# Designing a minibinder for small nuclear ribonucleoprotein G

The target is small nuclear ribonucleoprotein G from *Komagataella phaffii*.

Target sequence: MVISTPELKKYLHHRISVKINAGRQIEGLLTGYDVFLNLTLDDCVQVNPSNRAEDTPVGSCVLRGNSVISIEALEAL

Starting binder sequence: SPNLSPAERARDAEIEAELNRRAAEYRALLERIKGAKKKEAIKLSIEGVRRLNEATELIEEMKSEELMRYYMDRFKGLSDEAFAALQAAQ

In silico complex, binder last:
């Protein structure tokens, strides 16, 4: 799924799940973004899809836009 | 851009001056990212995303499509450099 900058505005300040390259998935609170779809997130965890009990907290993250495959909300927008 | 009014050209020139100032400030931030340990580099990179967003809002106000493309490419390059610096941070 490709998301444009106006679409990201609705996700701001909500927890989201972001799939990135190499099968990695980060969940966190979206705190900022730019036109290149670079994302800033707080209170992040790196998801372990084989065992969610092994998700690891990773703090604040900056995700490069060209690494983002998809975004979905984890709460009602 | 050949069909811009004098007012539109003047506004674009004001935006261009501001964007050049912001690009210089972003390069200074980039140098700080290069010298920072990982946690500080992340904090600085978060600020970088905020500054980039503000710059692109100004770029989107420009009436000259040629200038708009030029500045978008310039700030894209700066963003790429900043991410390389963040990846290299310990």
């Amino acid at each position: 799924m490709v998301i444009s900058t106006p679409e990201l505005k609705k996700y701001l300040h909500h927890r989201i799940s972001v799939k990135i390259n190499a099968g990695r998935q980060i969940e966190g609170l979206l705190t900022g973004y730019d036109v290149f779809l670079n994302l800033t997130l707080d209170d992040c965890v790196q998801v372990n899809p084989s065992n969610r009990a092994e998700d690891t907290p990773v703090g604040s993250c900056v995700l490069r836009g060209n690494s983002v495959i998809s975004i979905e909300a984890l709460e009602a927008l | 851009s050949p069909n811009l009014s004098p007012a539109e050209r003047a506004r674009d020139a004001e935006i261009e001056a501001e964007l050049n100032r912001r690009a210089a400030e972003y390069r200074a931030l980039l140098e700080r990212i290069k010298g920072a340990k990982k946690k500080e580099a992340i904090k600085l990179s978060i600020e970088g995303v905020r500054r980039l967003n503000e710059a692109t809002e100004l770029i989107e106000e420009m009436k000259s499509e040629e200038l708009m493309r030029y500045y978008m490419d310039r700030f894209k390059g700066l963003s790429d450099e900043a991410f390389a610096a963040l990846q290299a941070a310990q």

All structures and binding outcomes here are computed predictions, not measurements.

## Trial 1: Arg69→Gln

One would expect the Arg69→Gln variant to bind about as tightly as the parent sequence, meaning the best design so far. Neither side chain, on the binder's helix 3, makes steady contact with the target. The change is not kept.

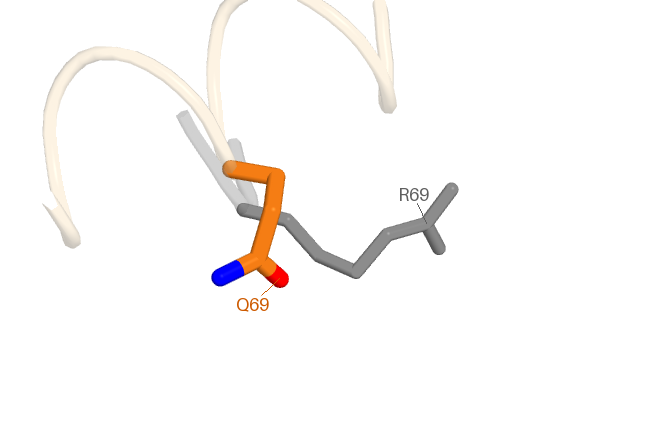
Binder change Arg69→Gln, with the old side chain gray and the new one orange; target residues, blue in other close-ups, are too distant to appear. The close-ups each come from a single predicted structure, whose polar contacts are dashed; the text follows the consensus of the predictions, so the two can differ.

## Trial 2: Leu52→Gly

The Leu52→Gly variant is predicted to bind about equally well. Leucine on helix 2 rests against target Asp34 and Phe36, and glycine gives up those contacts. Binder Ser79 now meets target Phe36, perhaps compensating. The parent sequence stands.

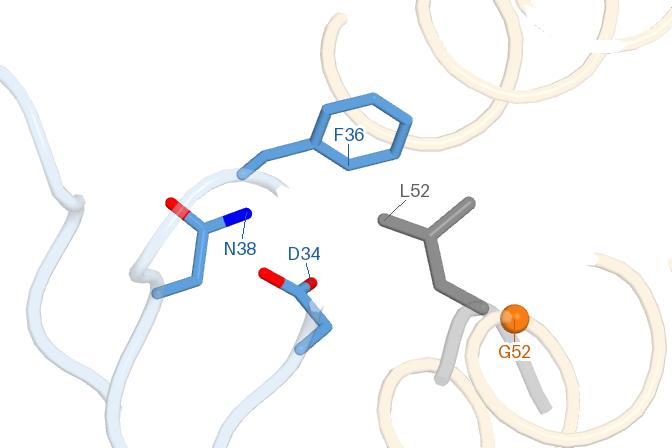
Leu52→Gly, with target Asp34, Phe36 and Asn38.

## Trial 3: Lys76→Arg

With Lys76→Arg, the binder is expected to hold about as tightly. Both long, positive side chains reach from helix 3 to target Phe36, so they seem interchangeable here. Lysine stays.

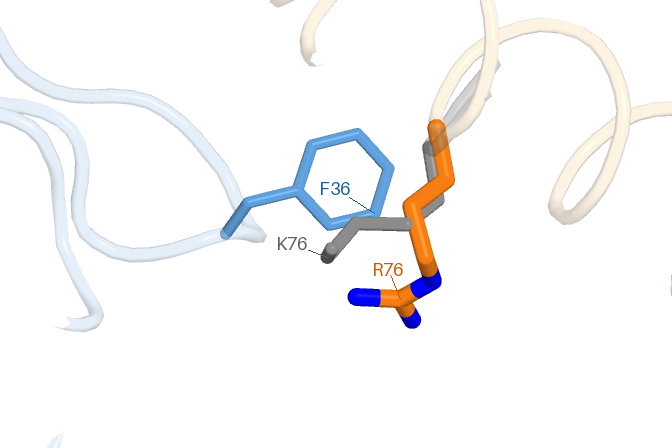
Lys76→Arg, with target Phe36.

## Trial 4: Ile42→Lys

In the prediction, Ile42→Lys makes the binder less sticky toward the target. Isoleucine on helix 2 lies against target Ser60. Lysine keeps that contact and adds a hydrogen bond to the serine's backbone, which may not repay the cost of partly burying a charge. Isoleucine stays.

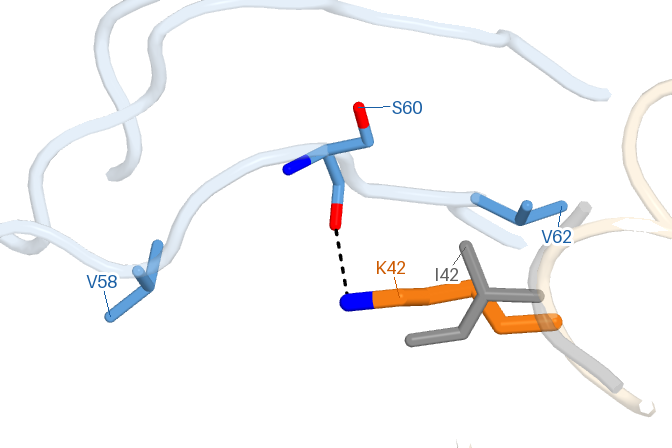
Ile42→Lys, with target Val58, Ser60 and Val62.

## Trial 5: Val49→Ala

One would expect the Val49→Ala variant to bind far more weakly than the parent sequence. Valine on helix 2 nestles against target Tyr33, Asp34 and Thr40, whereas alanine only grazes Tyr33 and Asp34. Binder Asn53 picks up target Tyr33, but binder Leu52 loses target Phe36. The smaller side chain probably leaves a hollow, and the change is dropped.

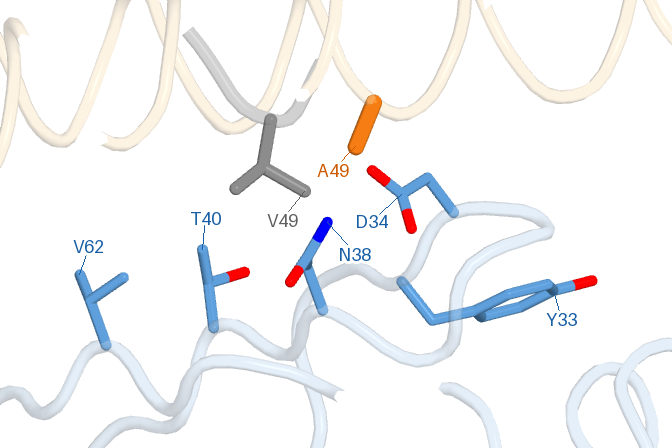
Val49→Ala, with target Tyr33, Asp34, Asn38, Thr40 and Val62.

## Trial 6: Ile42→Phe and Phe83→Arg

The variant with Ile42→Phe and Phe83→Arg is predicted to bind far worse. In the parent sequence, binder Ile42 meets target Ser60, and Phe83 on helix 3 covers target Asn38, Val62, Leu63 and Arg64. The variant cannot be placed reliably, so its contacts are unknown. The new arginine might repel target Arg64, but either change could be responsible. Neither is kept.

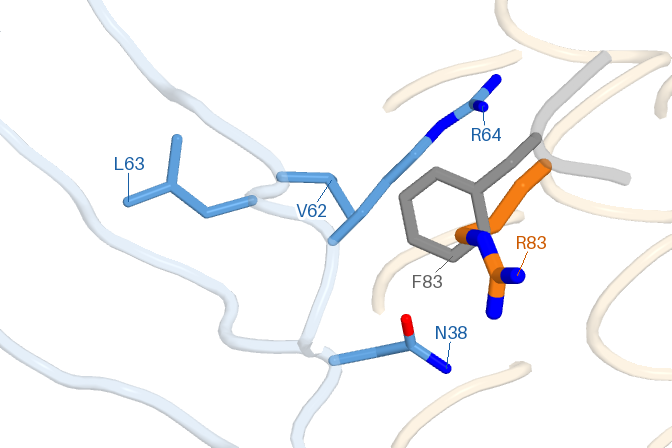
Phe83→Arg, with target Asn38, Val62, Leu63 and Arg64.

## Trial 7: Asn53→Ala

With Asn53→Ala, the binder is expected to bind more tightly. Both residues sit on helix 2 against target Asp34, so the contacts alone do not explain the gain. Alanine may help by favoring the helix and by sparing a polar amide the loss of its surrounding water. This variant becomes the parent sequence.

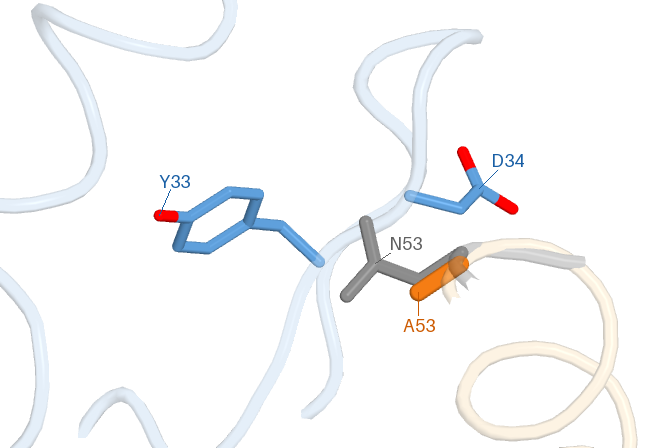
Asn53→Ala, with target Tyr33 and Asp34.

## Trial 8: Leu52→Ala and Phe75→Tyr

As modelled, Leu52→Ala and Phe75→Tyr leave the binder about as sticky as before. Alanine only brushes target Asp34 and Phe36, where leucine made fuller contact. Meanwhile tyrosine on helix 3 settles against target Phe36, which the old phenylalanine hardly reached. Binder position 52 again seems tolerant of a small residue. Neither change is carried forward.

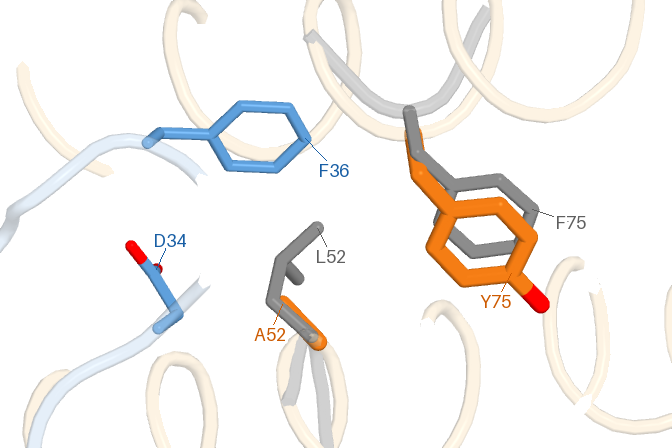
Leu52→Ala and Phe75→Tyr, with target Asp34 and Phe36.

## Trial 9: Ile46→Asn and Phe83→Thr

One would expect the variant with Ile46→Asn and Phe83→Thr to bind far more weakly. In the parent sequence, Ile46 on helix 2 contacts target Thr40 and Val62, while binder Phe83 contacts target Asn38, Val62 and Arg64. No dependable arrangement emerges for the variant. The polar replacements plausibly strip the hydrophobic cover from target Val62, though their effects cannot be separated. Both are dropped.

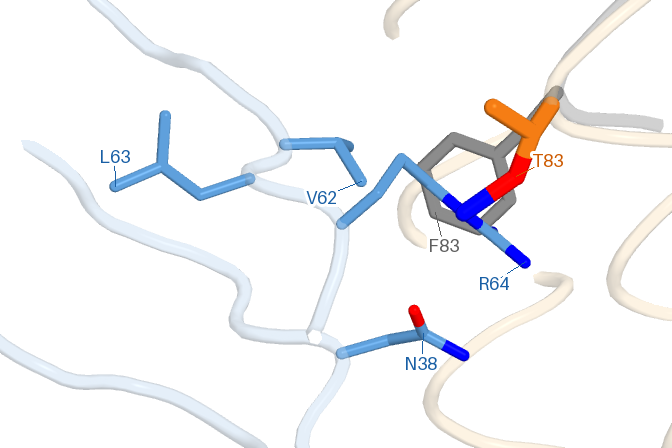
Phe83→Thr, with target Asn38, Val62, Leu63 and Arg64.

## Trial 10: Val49→Thr

The Val49→Thr variant is predicted to bind far worse. Threonine keeps valine's contacts with target Tyr33, Asp34 and Thr40. Elsewhere, target Phe36 trades binder Leu52 for binder Thr56, and binder Phe83 reaches target Leu63. Since threonine resembles valine in shape, the likely cost is burying a hydroxyl in place of a methyl group. Valine stays.

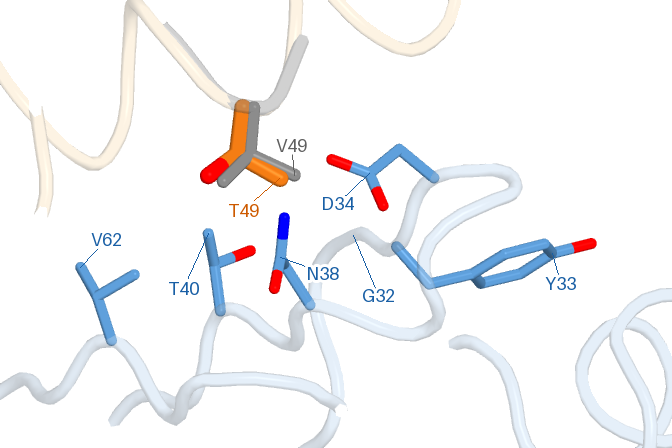
Val49→Thr, with target residues including Tyr33, Asp34 and Thr40.

## Trial 11: Phe75→Tyr

With Phe75→Tyr alone, binding is expected to stay about the same. Tyrosine again engages target Phe36 more fully than phenylalanine does. Binder Thr56 also gains target Phe36, and binder Phe83 gains target Leu63. These added contacts bring no clear predicted benefit, and the parent sequence stands.

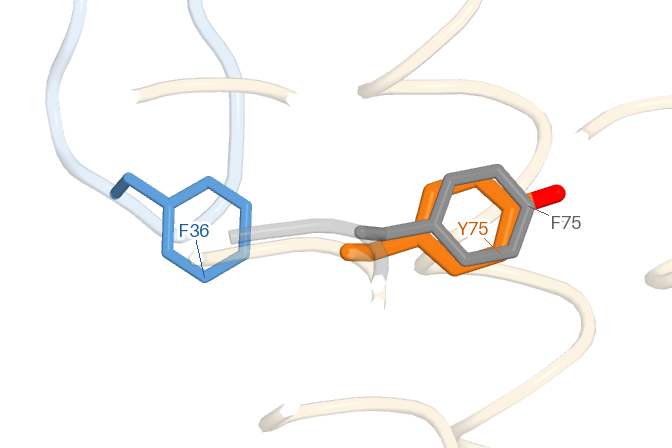
Phe75→Tyr, with target Phe36.

## Trial 12: Ile46→Tyr

In the prediction, Ile46→Tyr renders the binder less sticky. Tyrosine retains isoleucine's contacts with target Thr40 and Val62, extends to target Asp42 and Ser60, and hydrogen-bonds to target Thr31 and Asp42. Binder Lys76 also no longer sits near the like charge of target Arg64. These favorable-looking shifts do not explain the result, though the ring may be too bulky. The change is dropped.

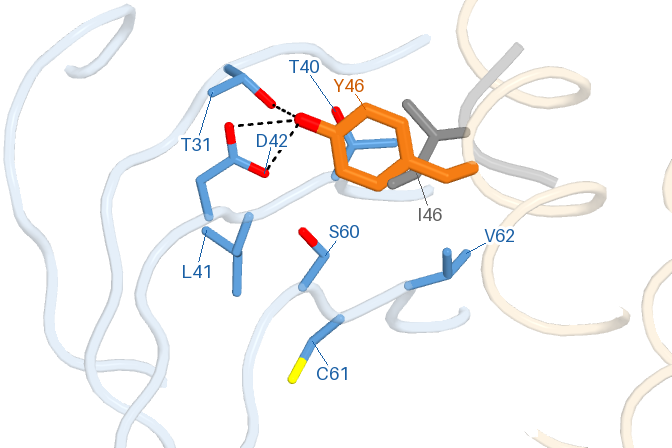
Ile46→Tyr, with target residues including Thr31, Thr40, Asp42, Ser60 and Val62.

## Trial 13: Asp80→Trp and Leu86→Trp

One would expect the variant with Asp80→Trp and Leu86→Trp to bind far more weakly. On helix 3 of the parent sequence, Asp80 forms a salt bridge with target Arg64, and Leu86 skims target Val62. The variant's position on the target is uncertain. Lost charge pairing or crowding by either tryptophan could be the cause. Neither change is kept.

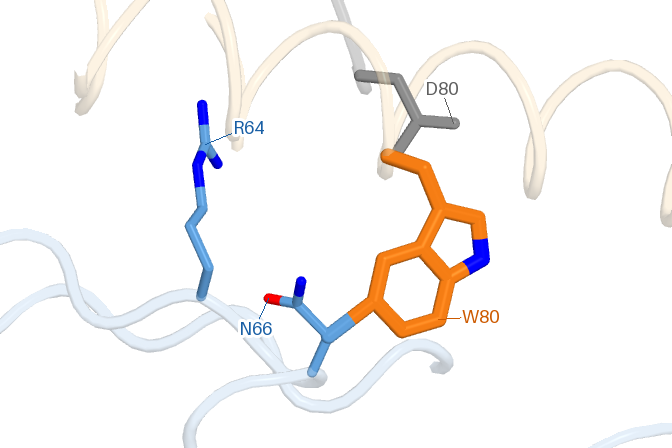
Asp80→Trp, with target Arg64 and Asn66.

## Trial 14: Thr56→Met and Ser79→Asp

The variant with Thr56→Met and Ser79→Asp is predicted to bind far worse. Methionine on helix 2 touches target Val35, as threonine did. Aspartate on helix 3 preserves serine's hydrogen bond to target Asn38 and contacts target Phe36, but brings negative charge close to target Asp34. Repulsion is a plausible cause, although neither change is tested alone. Both are dropped.

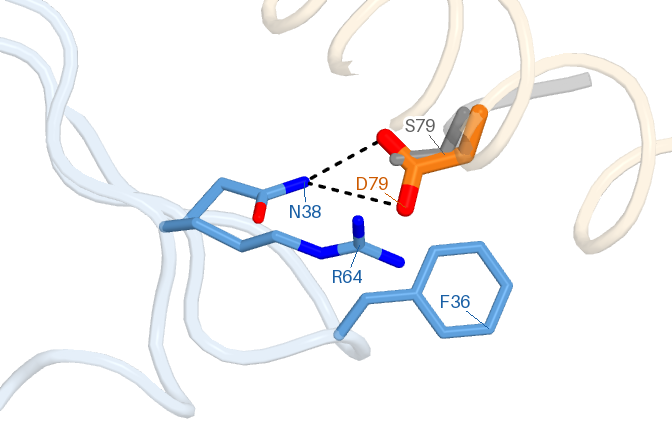
Ser79→Asp, with target Phe36, Asn38 and Arg64.

## Trial 15: Ala53→Gly

With Ala53→Gly, the binder is expected to bind less tightly. Alanine rests against target Asp34, which glycine scarcely reaches. Removing the methyl group probably costs both packing and helix stability, so alanine stays.

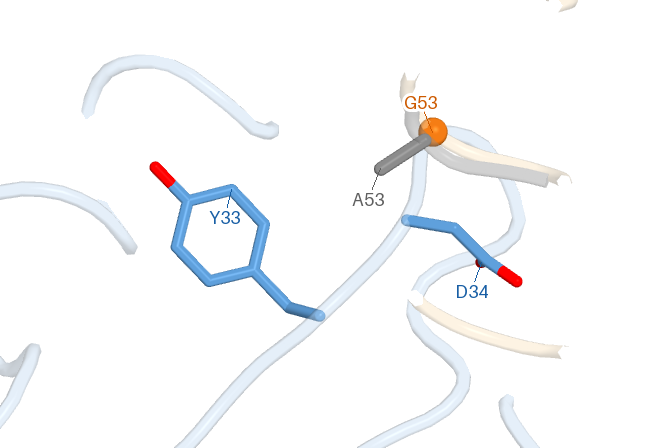
Ala53→Gly, with target Tyr33 and Asp34.

## Trial 16: Gly35→Ala and Gln90→Pro

As modelled, Gly35→Ala and Gln90→Pro make the binder neither clearly more nor less sticky. Binder position 35 lies in helix 1 and position 90 in the terminal loop, and neither has lasting target contact before or after. The parent sequence stands.

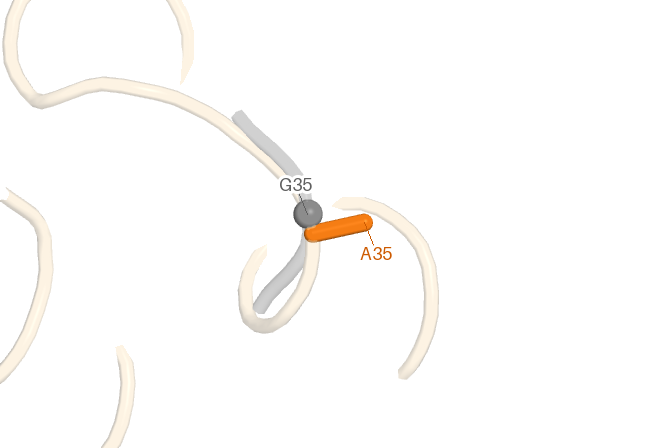
Gly35→Ala, with no target residue near enough to draw.

## Trial 17: Phe83→Ile

One would expect the Phe83→Ile variant to bind more weakly than the parent sequence. Phenylalanine spans target Asn38, Val62 and Arg64, whereas isoleucine keeps only Arg64. Binder Leu86 now leans on target Val62, apparently without making up the loss. The site seems to need the ring's breadth as well as hydrophobicity. Phenylalanine stays.

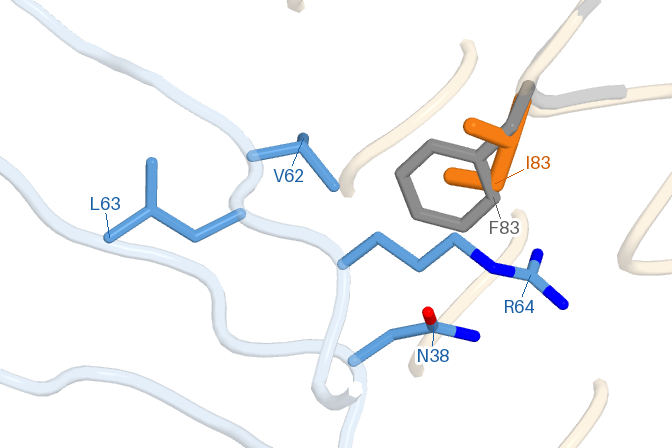
Phe83→Ile, with target Asn38, Val62, Leu63 and Arg64.

## Trial 18: Val49→Thr and Ala53→Lys

The variant with Val49→Thr and Ala53→Lys is predicted to bind worse. Threonine keeps valine's partners, and the surrounding contacts shift as in trial 10. Lysine touches target Tyr33 as well as alanine's partner, target Asp34. The predicted loss is smaller than for Val49→Thr alone, so lysine may partly compensate, perhaps through extra packing or attraction to that aspartate. Neither change is kept.

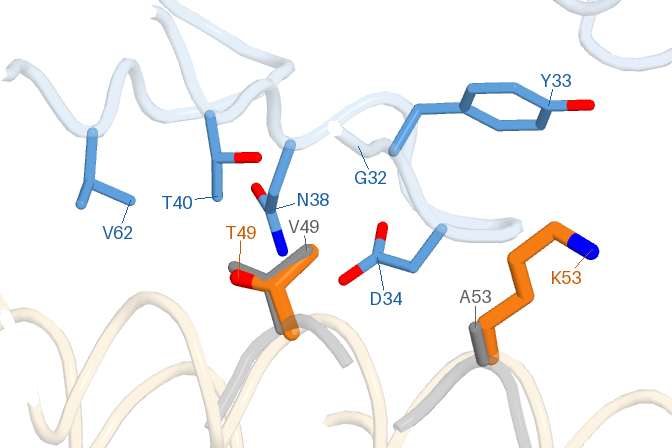
Val49→Thr and Ala53→Lys, with target residues including Tyr33, Asp34 and Thr40.

## Trial 19: Thr56→Gly and Gln87→Asp

With Thr56→Gly and Gln87→Asp, the binder is expected to bind more tightly. Glycine gives up most of threonine's contact with target Val35. On helix 3, aspartate forms a salt bridge with target Arg64, where glutamine had no steady partner. Binder Phe75 and Phe83 gain packing against target Phe36 and Leu63 respectively, and binder Lys76 no longer lies close to target Arg64. The salt bridge is an appealing explanation, but glycine might also let the helices seat differently, so neither change can take sole credit. Both are kept.

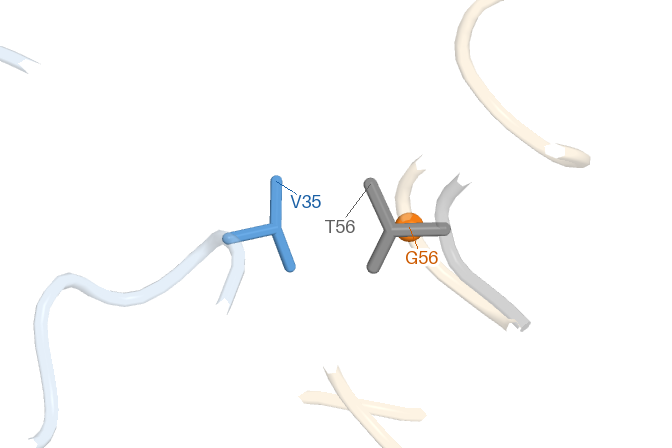
Thr56→Gly, with target Val35.

## The resulting design

The best design combines Asn53→Ala, Thr56→Gly and Gln87→Asp. It is predicted to bind far better than the starting binder, and its interface is modelled with confidence.

Final sequence: SPNLSPAERARDAEIEAELNRRAAEYRALLERIKGAKKKEAIKLSIEGVRRLAEAGELIEEMKSEELMRYYMDRFKGLSDEAFAALDAAQ

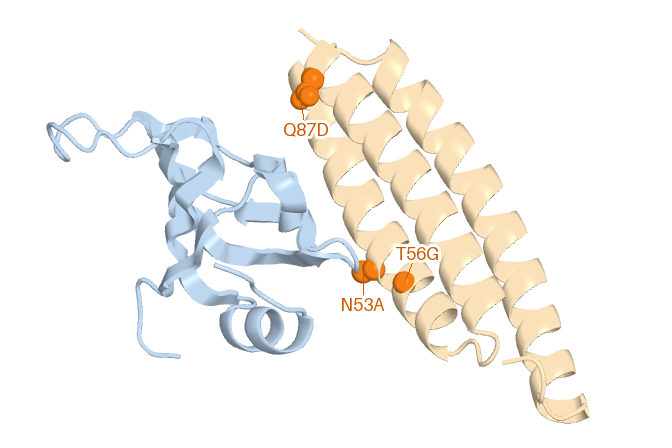
The whole final complex, with the target pale blue, the binder pale orange and the side chains that differ from the start as orange spheres.

## What this target wants from a binder

The predictions favor a nonpolar core on binder helices 2 and 3, with closely fitting shapes. Binder Val49 suits target Tyr33, Asp34 and Thr40, and either alanine or threonine there carries a large predicted cost. Binder Phe83 supplies a broad ring over target Asn38, Val62, Leu63 and Arg64. Isoleucine is favored at binder positions 42 and 46, against target Ser60 and Thr40. At binder position 53, beside target Asp34, alanine is favored over asparagine or glycine.

Around this core, the favored design has binder Ser79 hydrogen-bonding to target Asn38, and binder Asp87, introduced together with Gly56, pairing with target Arg64. Binder Leu52, Met72, Phe75 and Lys76 gather around target Phe36, where the changes tried at positions 52, 75 and 76 make little predicted difference.

The predictions argue against shrinking the core residues or making them polar, and against trading their fit for hydrogen bonds from a longer or bulkier side chain. More tentatively, since the evidence comes from paired changes, they discourage tryptophans at binder positions 80 and 86, negative charge beside target Asp34, and positive charge beside target Arg64.